# Designing a minibinder against a bacterial DUF2290 protein

An aspartate on one strand of the target, a bacterial DUF2290 domain-containing protein, meets the 93-residue starting minibinder in two ways: through a salt bridge to a helix and a backbone hydrogen bond to a strand. All structures and binding outcomes here are computed, and none is measured.

Target sequence: MVSPLKIRQQLETLTADLIGLSLCDKQNFPSIKRFPNQITEVGLANVSDLSLVLKNISYDKIYAELEKSHAYNLKMIDGALIQLMYRYKDDSIETHRLAFFPSPTLEEFQNNPEIYLEDEIYADVSNKNVVPFPIRFDFDCRVDIAVPIEHPRSHLTLGQYKNCRIPVNSALTPHDFLCFLLRNFYNTAFQKYFNEITQFDDCFEDSLFGEEQIVSRIIIGKVV

Starting binder: SREATVQEVYDKVAKRKDISPEDGVAIAEEIVQKALNALNAKAKTKKDKEKVRLEMVKLSRDVVKLLQKKHPNAYVLFQLDENTVTIGFQYKD

Co-folded model of the target and the binder:
Amino acid sequence: MVSPLKIRQQLETLTADLIGLSLCDKQNFPSIKRFPNQITEVGLANVSDLSLVLKNISYDKIYAELEKSHAYNLKMIDGALIQLMYRYKDDSIETHRLAFFPSPTLEEFQNNPEIYLEDEIYADVSNKNVVPFPIRFDFDCRVDIAVPIEHPRSHLTLGQYKNCRIPVNSALTPHDFLCFLLRNFYNTAFQKYFNEITQFDDCFEDSLFGEEQIVSRIIIGKVV
Amino acid sequence: SREATVQEVYDKVAKRKDISPEDGVAIAEEIVQKALNALNAKAKTKKDKEKVRLEMVKLSRDVVKLLQKKHPNAYVLFQLDENTVTIGFQYKD
């Protein structure tokens, strides 16, 4: 079982690693907050603005509010915002919200590619044809929320499609999520500097419903 | 140049045996801030400012690595705005 302290340790360590990759220009180190009734939150404090992301409003407005309020753990050099938030009840994970919010205005990177081409690690952020859209890995194991197939305990949501909930086999650690982002969206830097990223073996237990084993789903692996 | 700035941080901070994380980070921040100010003074267009930002991110990587190696019991913090660089630290506990 991955404890809240282990989650904070991963977040702190990996944030420092990302600064060392020259891909991040702002960060907020994670907090750990303890509440009554054995509730512990790790990540961003005062996250009432998460209801903003769930509302059906334009992506430009969601991104602008997140940036203005500093509601992110990391801001990447291409303007992407990364959120990692975990909630525990009775020392067991109850929810997480792991989100990647690309900048809706990639114009500077797309209009000035020669600046980024001086160093190969920026090859992936200078792509002129990238279409920005949010990506979320949500976890919620509460019995009154999770529904086999329709609302998996762990699921991936692409864009703002209301009913996009692709089953995932478990909750994700910060290492699972950040390595997923780096490998897929910052791949050149990831391949070059992989040895400078701290590795973690922590994993959450399988959370698939039995019915979900016959539909398309995502399997979280430990090989990065 | 970036190399000259990194060398100055090395000479004034990383090479010294008797410097605390607090003092080392403050000296490094001042050195990096001077580099940002010098680059911004020459930046006339939006494209120039983007070049400065990218150069500062690379400079900060090298400086943070020096400080992190010097102070392994702390996490080095970095933030970059258009006109301001902040370098700080947080002790590992």
């Amino acid at each position: 079982m991955v404890s809240p302290l282990k989650i904070r340790q991963q977040l702190e360590t990996l944030t420092a690693d990302l600064i060392g990759l020259s891909l991040c220009d702002k960060q907020n180190f994670p907090s750990i907050k303890r509440f009554p009734n054995q509730i512990t939150e790790v990540g961003l404090a005062n996250v009432s603005d998460l209801s903003l992301v769930l509302k059906n409003i334009s992506y430009d407005k969601i991104y602008a509010e997140l940036e203005k309020s500093h509601a992110y753990n990391l801001k990447m050099i291409d303007g992407a915002l990364i959120q990692l938030m975990y909630r525990y009840k009775d020392d067991s994970i109850e929810t997480h919200r792991l989100a990647f919010f690309p900048s809706p205005t990639l114009e500077e990177f797309q209009n000035n590619p020669e600046i980024y081409l001086e160093d190969e690690i920026y090859a992936d952020v200078s792509n002129k044809n990238v279409v920005p859209f949010p990506i979320r890995f949500d976890f919620d194991c509460r019995v009154d929320i999770a529904v086999p197939i329709e609302h998996p305990r762990s699921h991936l949501t692409l864009g703002q499609y209301k009913n996009c909930r692709i089953p995932v086999n478990s909750a994700l650690t910060p290492h699972d999520f950040l390595c997923f982002l780096l490998r897929n969206f910052y791949n050149t830097a990831f391949q070059k500097y992989f040895n400078e990223i701290t590795q973690f073996d922590d994993c959450f237990e399988d959370s698939l419903f039995g019915e979900e084993q016959i539909v398309s789903r995502i399997i979280i692996g430990k090989v990065v | 140049s970036r190399e000259a700035t990194v060398q100055e941080v090395y000479d004034k901070v990383a090479k010294r045996k008797d410097i605390s994380p607090e003092d080392g980070v403050a000296i490094a921040e001042e050195i990096v801030q001077k580099a940002l100010n010098a680059l911004n003074a020459k930046a006339k267009t939006k494209k120039d400012k983007e070049k400065v930002r990218l150069e500062m991110v690379k400079l900060s990587r090298d400086v943070v690595k020096l400080l992190q190696k010097k102070h392994p019991n702390a996490y080095v913090l970095f933030q970059l705005d258009e006109n301001t660089v902040t370098i700080g630290f947080q002790y590992k506990d």

That aspartate is target D25. The binder's third helix runs past it, from target Y116 and Y122 toward I19, while the binder's first strand lies along target residues 25 to 29. Each candidate carries mutations in the binder and is compared with the parent, the best design so far.

## L to M at position 54, V to M at position 76

Q: What happens when L54 and V76 both become methionine?

A: Predicted affinity decreases sharply. In the parent, helix residue L54 nestles against target I77, I115, Y116 and Y122, while strand residue V76 only grazes target I19. The candidate cannot be placed reliably. Flexible methionine may fill leucine's site poorly, but either mutation could be responsible.

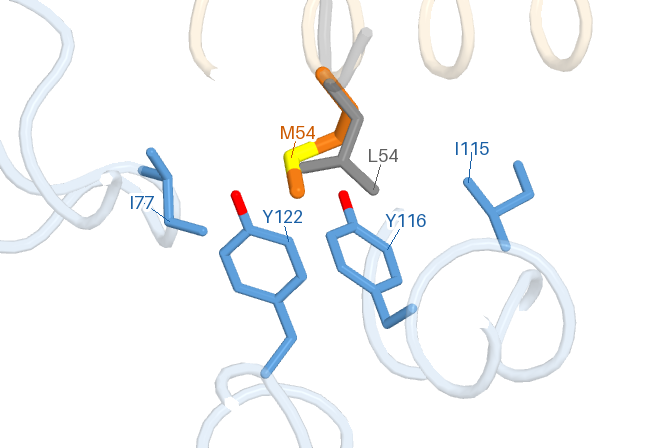
L to M at position 54, laid onto the parent's pose near target I77, I115, Y116 and Y122, with the old side chain gray, the new one orange and target residues blue. Only one of the repeated predictions is pictured each time, with dashes for its possible hydrogen bonds; the description keeps to bonds found in a majority of the models.

## V to I at position 64, F to Y at position 89

Q: How does the binder fare with isoleucine at 64 and tyrosine at 89?

A: Computed binding goes up, and this candidate becomes the parent. On the helix, I64 rests on target I19 as valine did. On the second strand, Y89 brushes target F29, where phenylalanine had no lasting contact. Binder E50 gains contact with target E108, while binder K46 loses its salt bridge there. These small shifts do not clearly explain the gain.

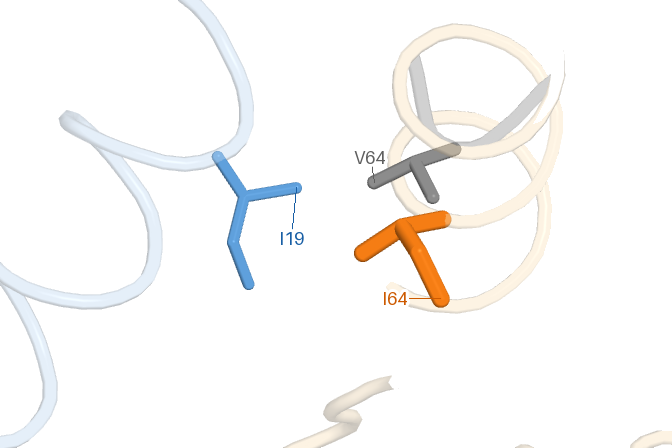
V to I at position 64, beside target I19.

## R to E at position 53, L to Y at position 80

Q: What follows from glutamate at 53 and tyrosine at 80?

A: The pair is expected to reduce affinity greatly, and no dependable complex emerges. Both parent residues hold target D25, R53 by a salt bridge and L80 by packing and a backbone hydrogen bond. R53 also hydrogen-bonds to the backbone of target I77. Glutamate would bring like charges together, a plausible cause, though the bulky tyrosine may contribute.

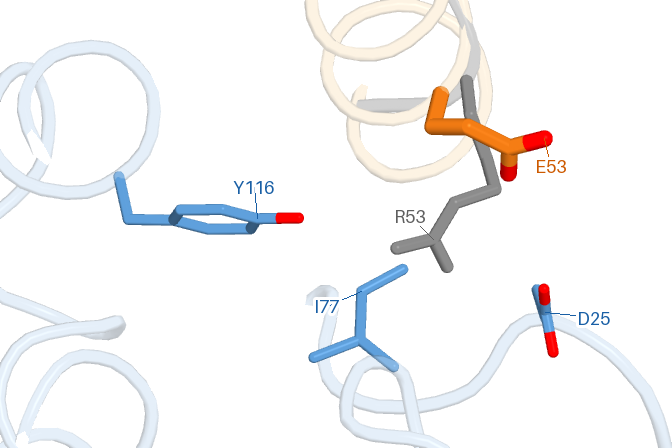
R to E at position 53, laid onto the parent's pose near target D25, I77 and Y116.

## E to L at position 50, L to Q at position 54

Q: What if position 50 turns nonpolar and position 54 polar?

A: Computed binding goes down steeply, leaving the binder's placement uncertain. Parent E50 hydrogen-bonds to target Y116, though it sits near the like charge of target E108. L54 lies against target Y116 and Y122. Leucine at 50 cannot make that hydrogen bond, and glutamine at 54 would put an amide on an aromatic patch. Either might be costly.

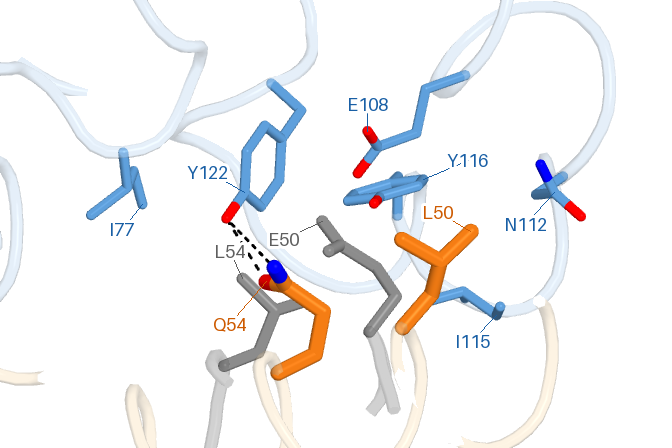
E to L at position 50 and L to Q at position 54, with target I77, E108, N112, I115, Y116 and Y122.

## R to L at position 61, F to R at position 78

Q: What comes of leucine at 61 and arginine at 78?

A: There is a large decrease in predicted affinity. The binder adopts a different pose, with L61 against target A16 and F29, whereas R61 lay on target G20. F78 had covered target I19 and D25 and made a backbone hydrogen bond to target Q27, but R78 keeps no stable contact. Losing the ring may unseat the strand, although the two effects cannot be separated.

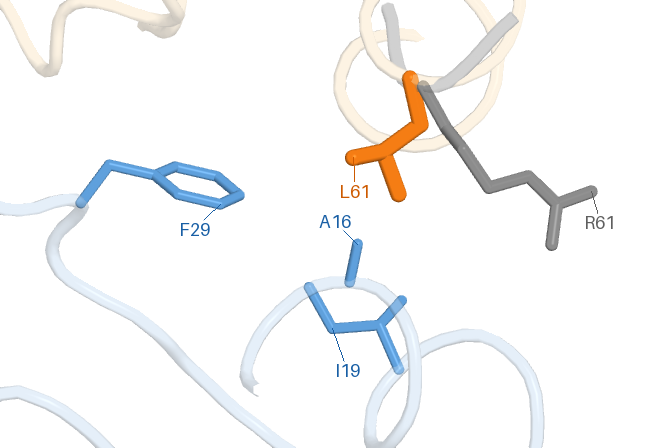
R to L at position 61, with the old binder laid onto the new pose near target A16, I19 and F29.

## Q to F at position 79

Q: How does phenylalanine compare with glutamine on the first strand?

A: It is expected to reduce affinity. Both side chains lean on target K26, but only glutamine hydrogen-bonds to the backbone of target Q27. Binder E50 also loses touch with target E108. The position seems to favor a polar group that can pair with the target's strand.

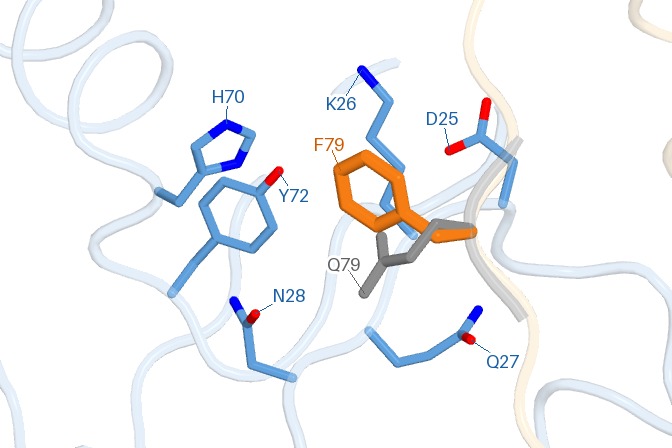
Q to F at position 79, among target D25, K26, Q27, N28, H70 and Y72.

## L to V at position 54

Q: What does valine do in place of L54?

A: Predicted affinity decreases drastically, and no convincing pose remains. Valine is hydrophobic too, but it is shorter and branches closer to the backbone, so it probably cannot reach target Y116 and Y122 as leucine does. Together with the methionine and glutamine candidates, this single mutation suggests that leucine's particular shape matters.

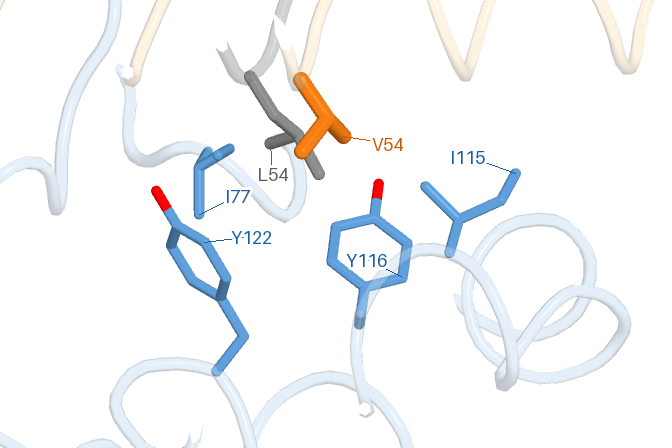
L to V at position 54, with target I77, I115, Y116 and Y122.

## Y to W at position 75

Q: What is the effect of tryptophan at 75, on the first strand?

A: Computed binding goes down. Tryptophan keeps tyrosine's contacts with target E12 and F29, adds target T13 and A16, and hydrogen-bonds to E12. However, binder Q90 loses its contact with target F29. The larger ring may crowd this corner, so touching more of the target need not help.

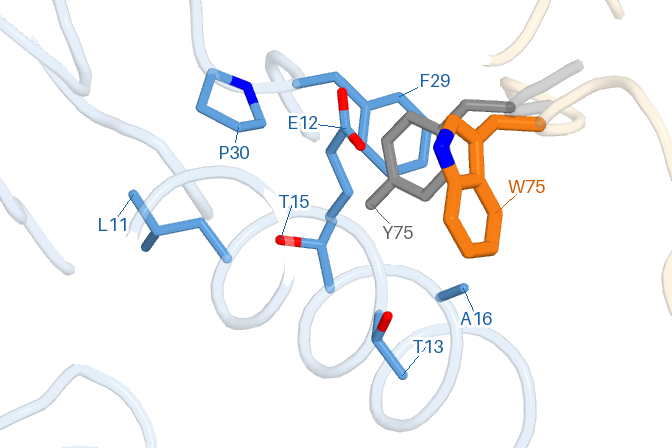
Y to W at position 75, with target L11, E12, T13, T15, A16, F29 and P30.

## Y to L at position 75

Q: And what is the effect of leucine there?

A: Leucine is expected to enhance affinity greatly, and it is carried forward. Where tyrosine met target E12 and F29, leucine meets E12 and P30, and binder Q90 gains a hydrogen bond to the P30 backbone. A compact nonpolar side chain may let the binder's second strand settle closer than either ring allows.

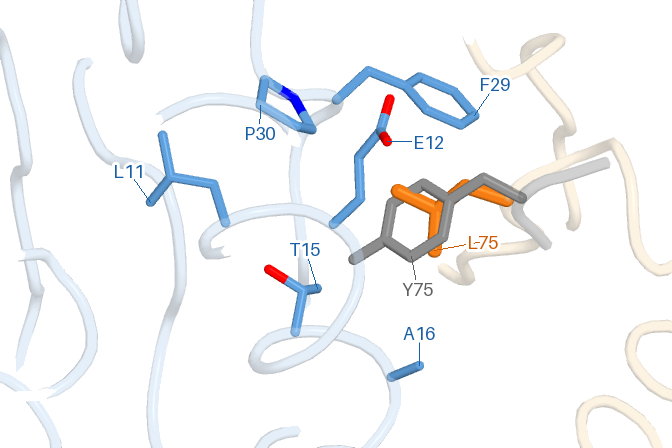
Y to L at position 75, with target L11, E12, T15, A16, F29 and P30.

## L to T at position 54, F to M at position 78

Q: How do threonine at 54 and methionine at 78 perform together?

A: Predicted affinity decreases by a wide margin, with no trustworthy pose. Threonine is shaped like valine and more polar, so it probably misses leucine's fit against target Y116 and Y122. Methionine also removes the flat ring that lay on target I19, D25 and Q27, though its share of the loss is unknown.

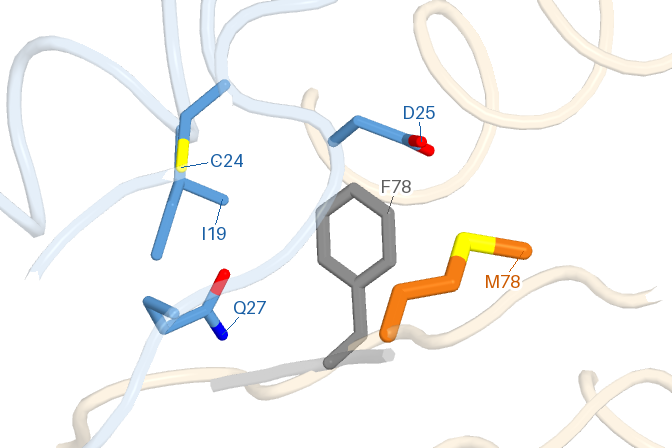
F to M at position 78, near target I19, C24, D25 and Q27.

## E to R at position 50, R to E at position 53

Q: What happens when these two helix residues trade charges?

A: Computed binding goes far down, and the model finds no settled complex. The exchange replaces E50, which hydrogen-bonds to target Y116, and R53, which pairs with target D25. Net charge is unchanged, so placement appears to matter. Both candidates with E53 fare badly, consistent with repulsion from D25, but neither tests it alone.

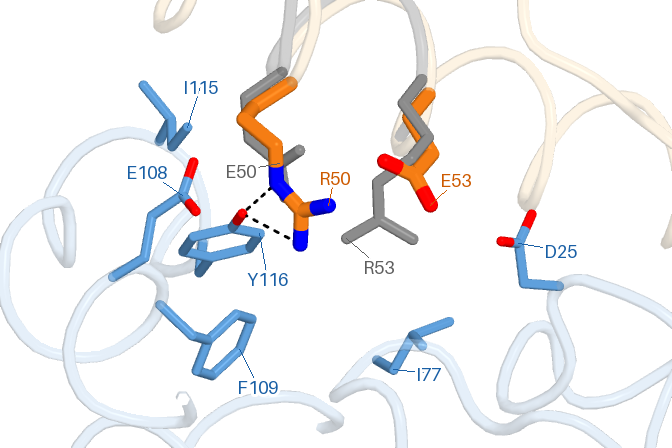
E to R at position 50 and R to E at position 53, with target D25, I77, E108, F109, I115 and Y116.

## V to Y at position 57, L to I at position 80

Q: What results from tyrosine at 57 and isoleucine at 80?

A: A large drop in affinity is expected, and the binding geometry becomes unclear. Parent V57 fits against target S22, D25 and I77, where tyrosine may lack room. Isoleucine's branching could also disturb the backbone hydrogen bonds that L80 makes with target D25 and K26.

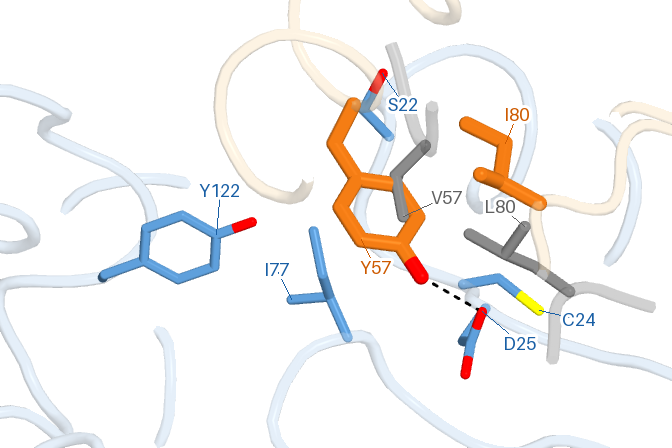
V to Y at position 57 and L to I at position 80, with target S22, C24, D25, I77 and Y122.

## Q to A at position 79, L to N at position 80

Q: How does the strand respond to alanine at 79 and asparagine at 80?

A: Predicted affinity decreases heavily. A79 loses glutamine's hydrogen bonds to target Q27 and N28. N80 only skims target K26 and lacks leucine's bonds to target D25 and K26. Binder F78 also loses its backbone pairing with Q27, and both it and binder V57 leave D25. The two mutations together appear to loosen the strand pairing.

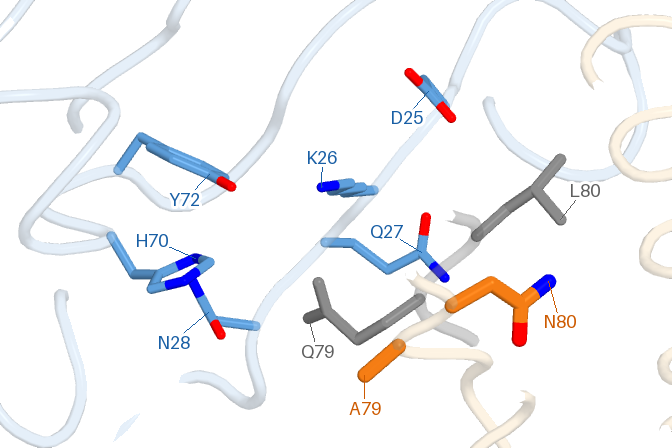
Q to A at position 79 and L to N at position 80, with target D25, K26, Q27, N28, H70 and Y72.

## E to L at position 50, I to V at position 64

Q: What about leucine at 50 with a return to valine at 64?

A: Computed binding is essentially unchanged, and the parent stays. L50 gives up the hydrogen bond to target Y116 but lies against target F109, N112 and I115. Binder L54 shifts from Y116 toward F109 and I115, and V64 still touches target I19. New nonpolar contacts may offset the lost bond. In hindsight, glutamine at 54 is the likelier culprit in the earlier L50 candidate.

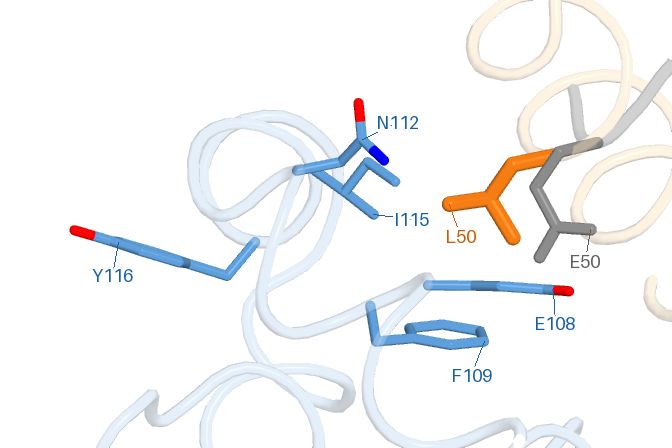
E to L at position 50, with target E108, F109, N112, I115 and Y116.

## I to V at position 64, Q to M at position 68

Q: What does valine at 64 do alongside methionine at 68?

A: Predicted affinity increases, making this the new parent. Position 64 keeps its contact with target I19. One helical turn along, M68 reaches target A16, whereas glutamine made no persistent contact. This added nonpolar packing is a plausible source of the gain, though methionine is never tested alone.

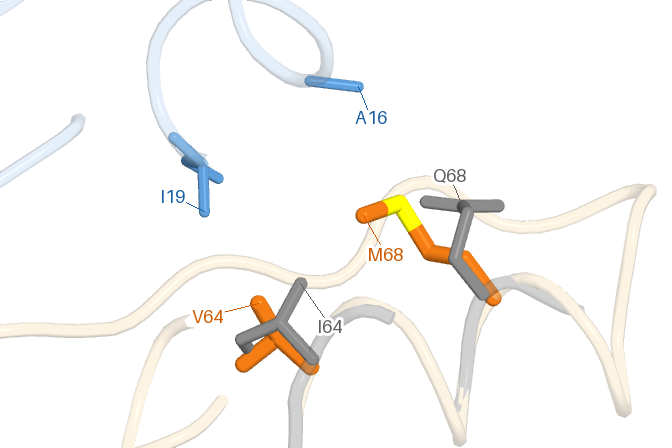
I to V at position 64 and Q to M at position 68, beside target A16 and I19.

## L to P at position 75, T to S at position 84

Q: How do proline at 75 and serine at 84 affect the design?

A: They are expected to reduce affinity substantially. P75 keeps target E12 but loses leucine's contacts with target F29 and P30, while position 84 stays off the interface. Binder L77 and F78 lose packing against target N28 and Q27, and a salt bridge gained between binder K65 and target E196 does not compensate. Proline is short and lacks a backbone NH, so it may distort the strand.

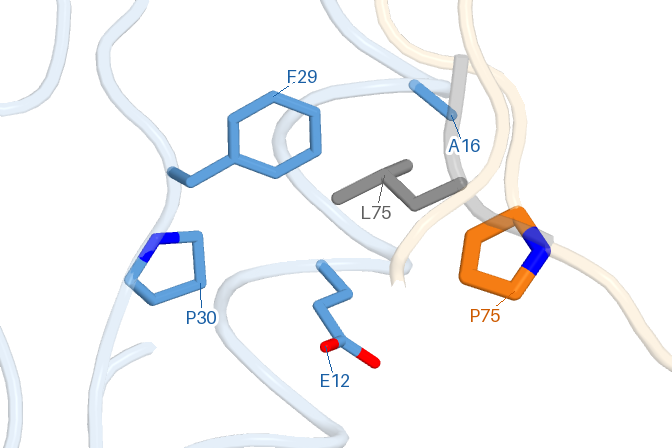
L to P at position 75, with target E12, A16, F29 and P30.

## D to E at position 93

Q: What does lengthening the binder's C-terminal acid do?

A: Predicted affinity stays about level, so the parent is kept. Glutamate preserves aspartate's salt bridge with target R8, and adds contact with target L5 and a backbone hydrogen bond to target E12. The additions bring no clear benefit, perhaps because a chain end is mobile.

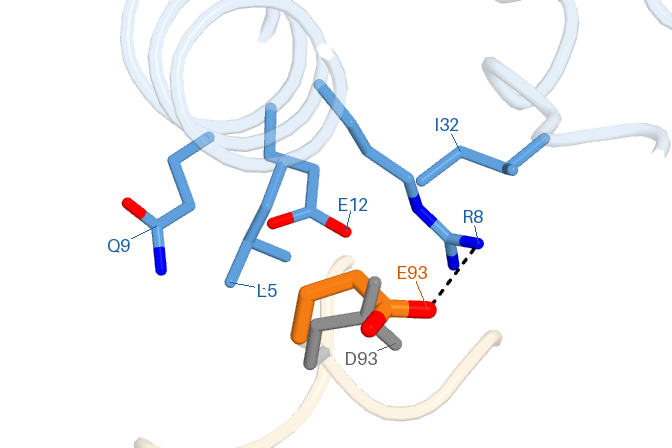
D to E at position 93, with target L5, R8, Q9, E12 and I32.

## The final design

The best design carries Q to M at position 68, Y to L at position 75 and F to Y at position 89, with position 64 back at valine. Its interface is modelled with confidence, and its predicted affinity is far above that of the start.

Final binder: SREATVQEVYDKVAKRKDISPEDGVAIAEEIVQKALNALNAKAKTKKDKEKVRLEMVKLSRDVVKLLMKKHPNALVLFQLDENTVTIGYQYKD

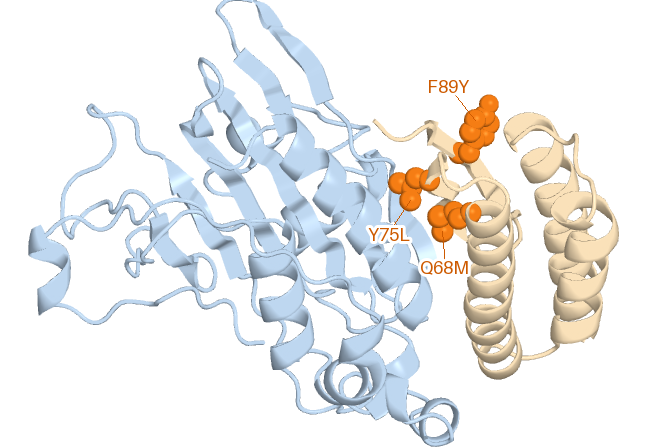
The final complex, with the target pale blue, the binder pale orange and the side chains that differ from the start as orange spheres.

## What this target wants from a binder

On the binder's helix, the predictions favor leucine at 54 against target Y116 and Y122, arginine at 53 opposite target D25, and a small nonpolar residue at 57. Valine or isoleucine at 64 covers target I19, and methionine at 68 reaches target A16. Position 50 appears to accept glutamate or leucine.

On the binder's strand, they favor F78, Q79 and L80, which combine packing with hydrogen bonds along target D25 to N28. Leucine suits position 75, beside target F29 and P30, and either acid at 93 can pair with target R8.

The predictions argue most directly against valine at 54, phenylalanine at 79 and large rings at 75. Other replacements at 54, an acid at 53, bulk at 57, proline at 75 and changes at 78 or 80 also look best avoided, though that evidence comes from paired mutations.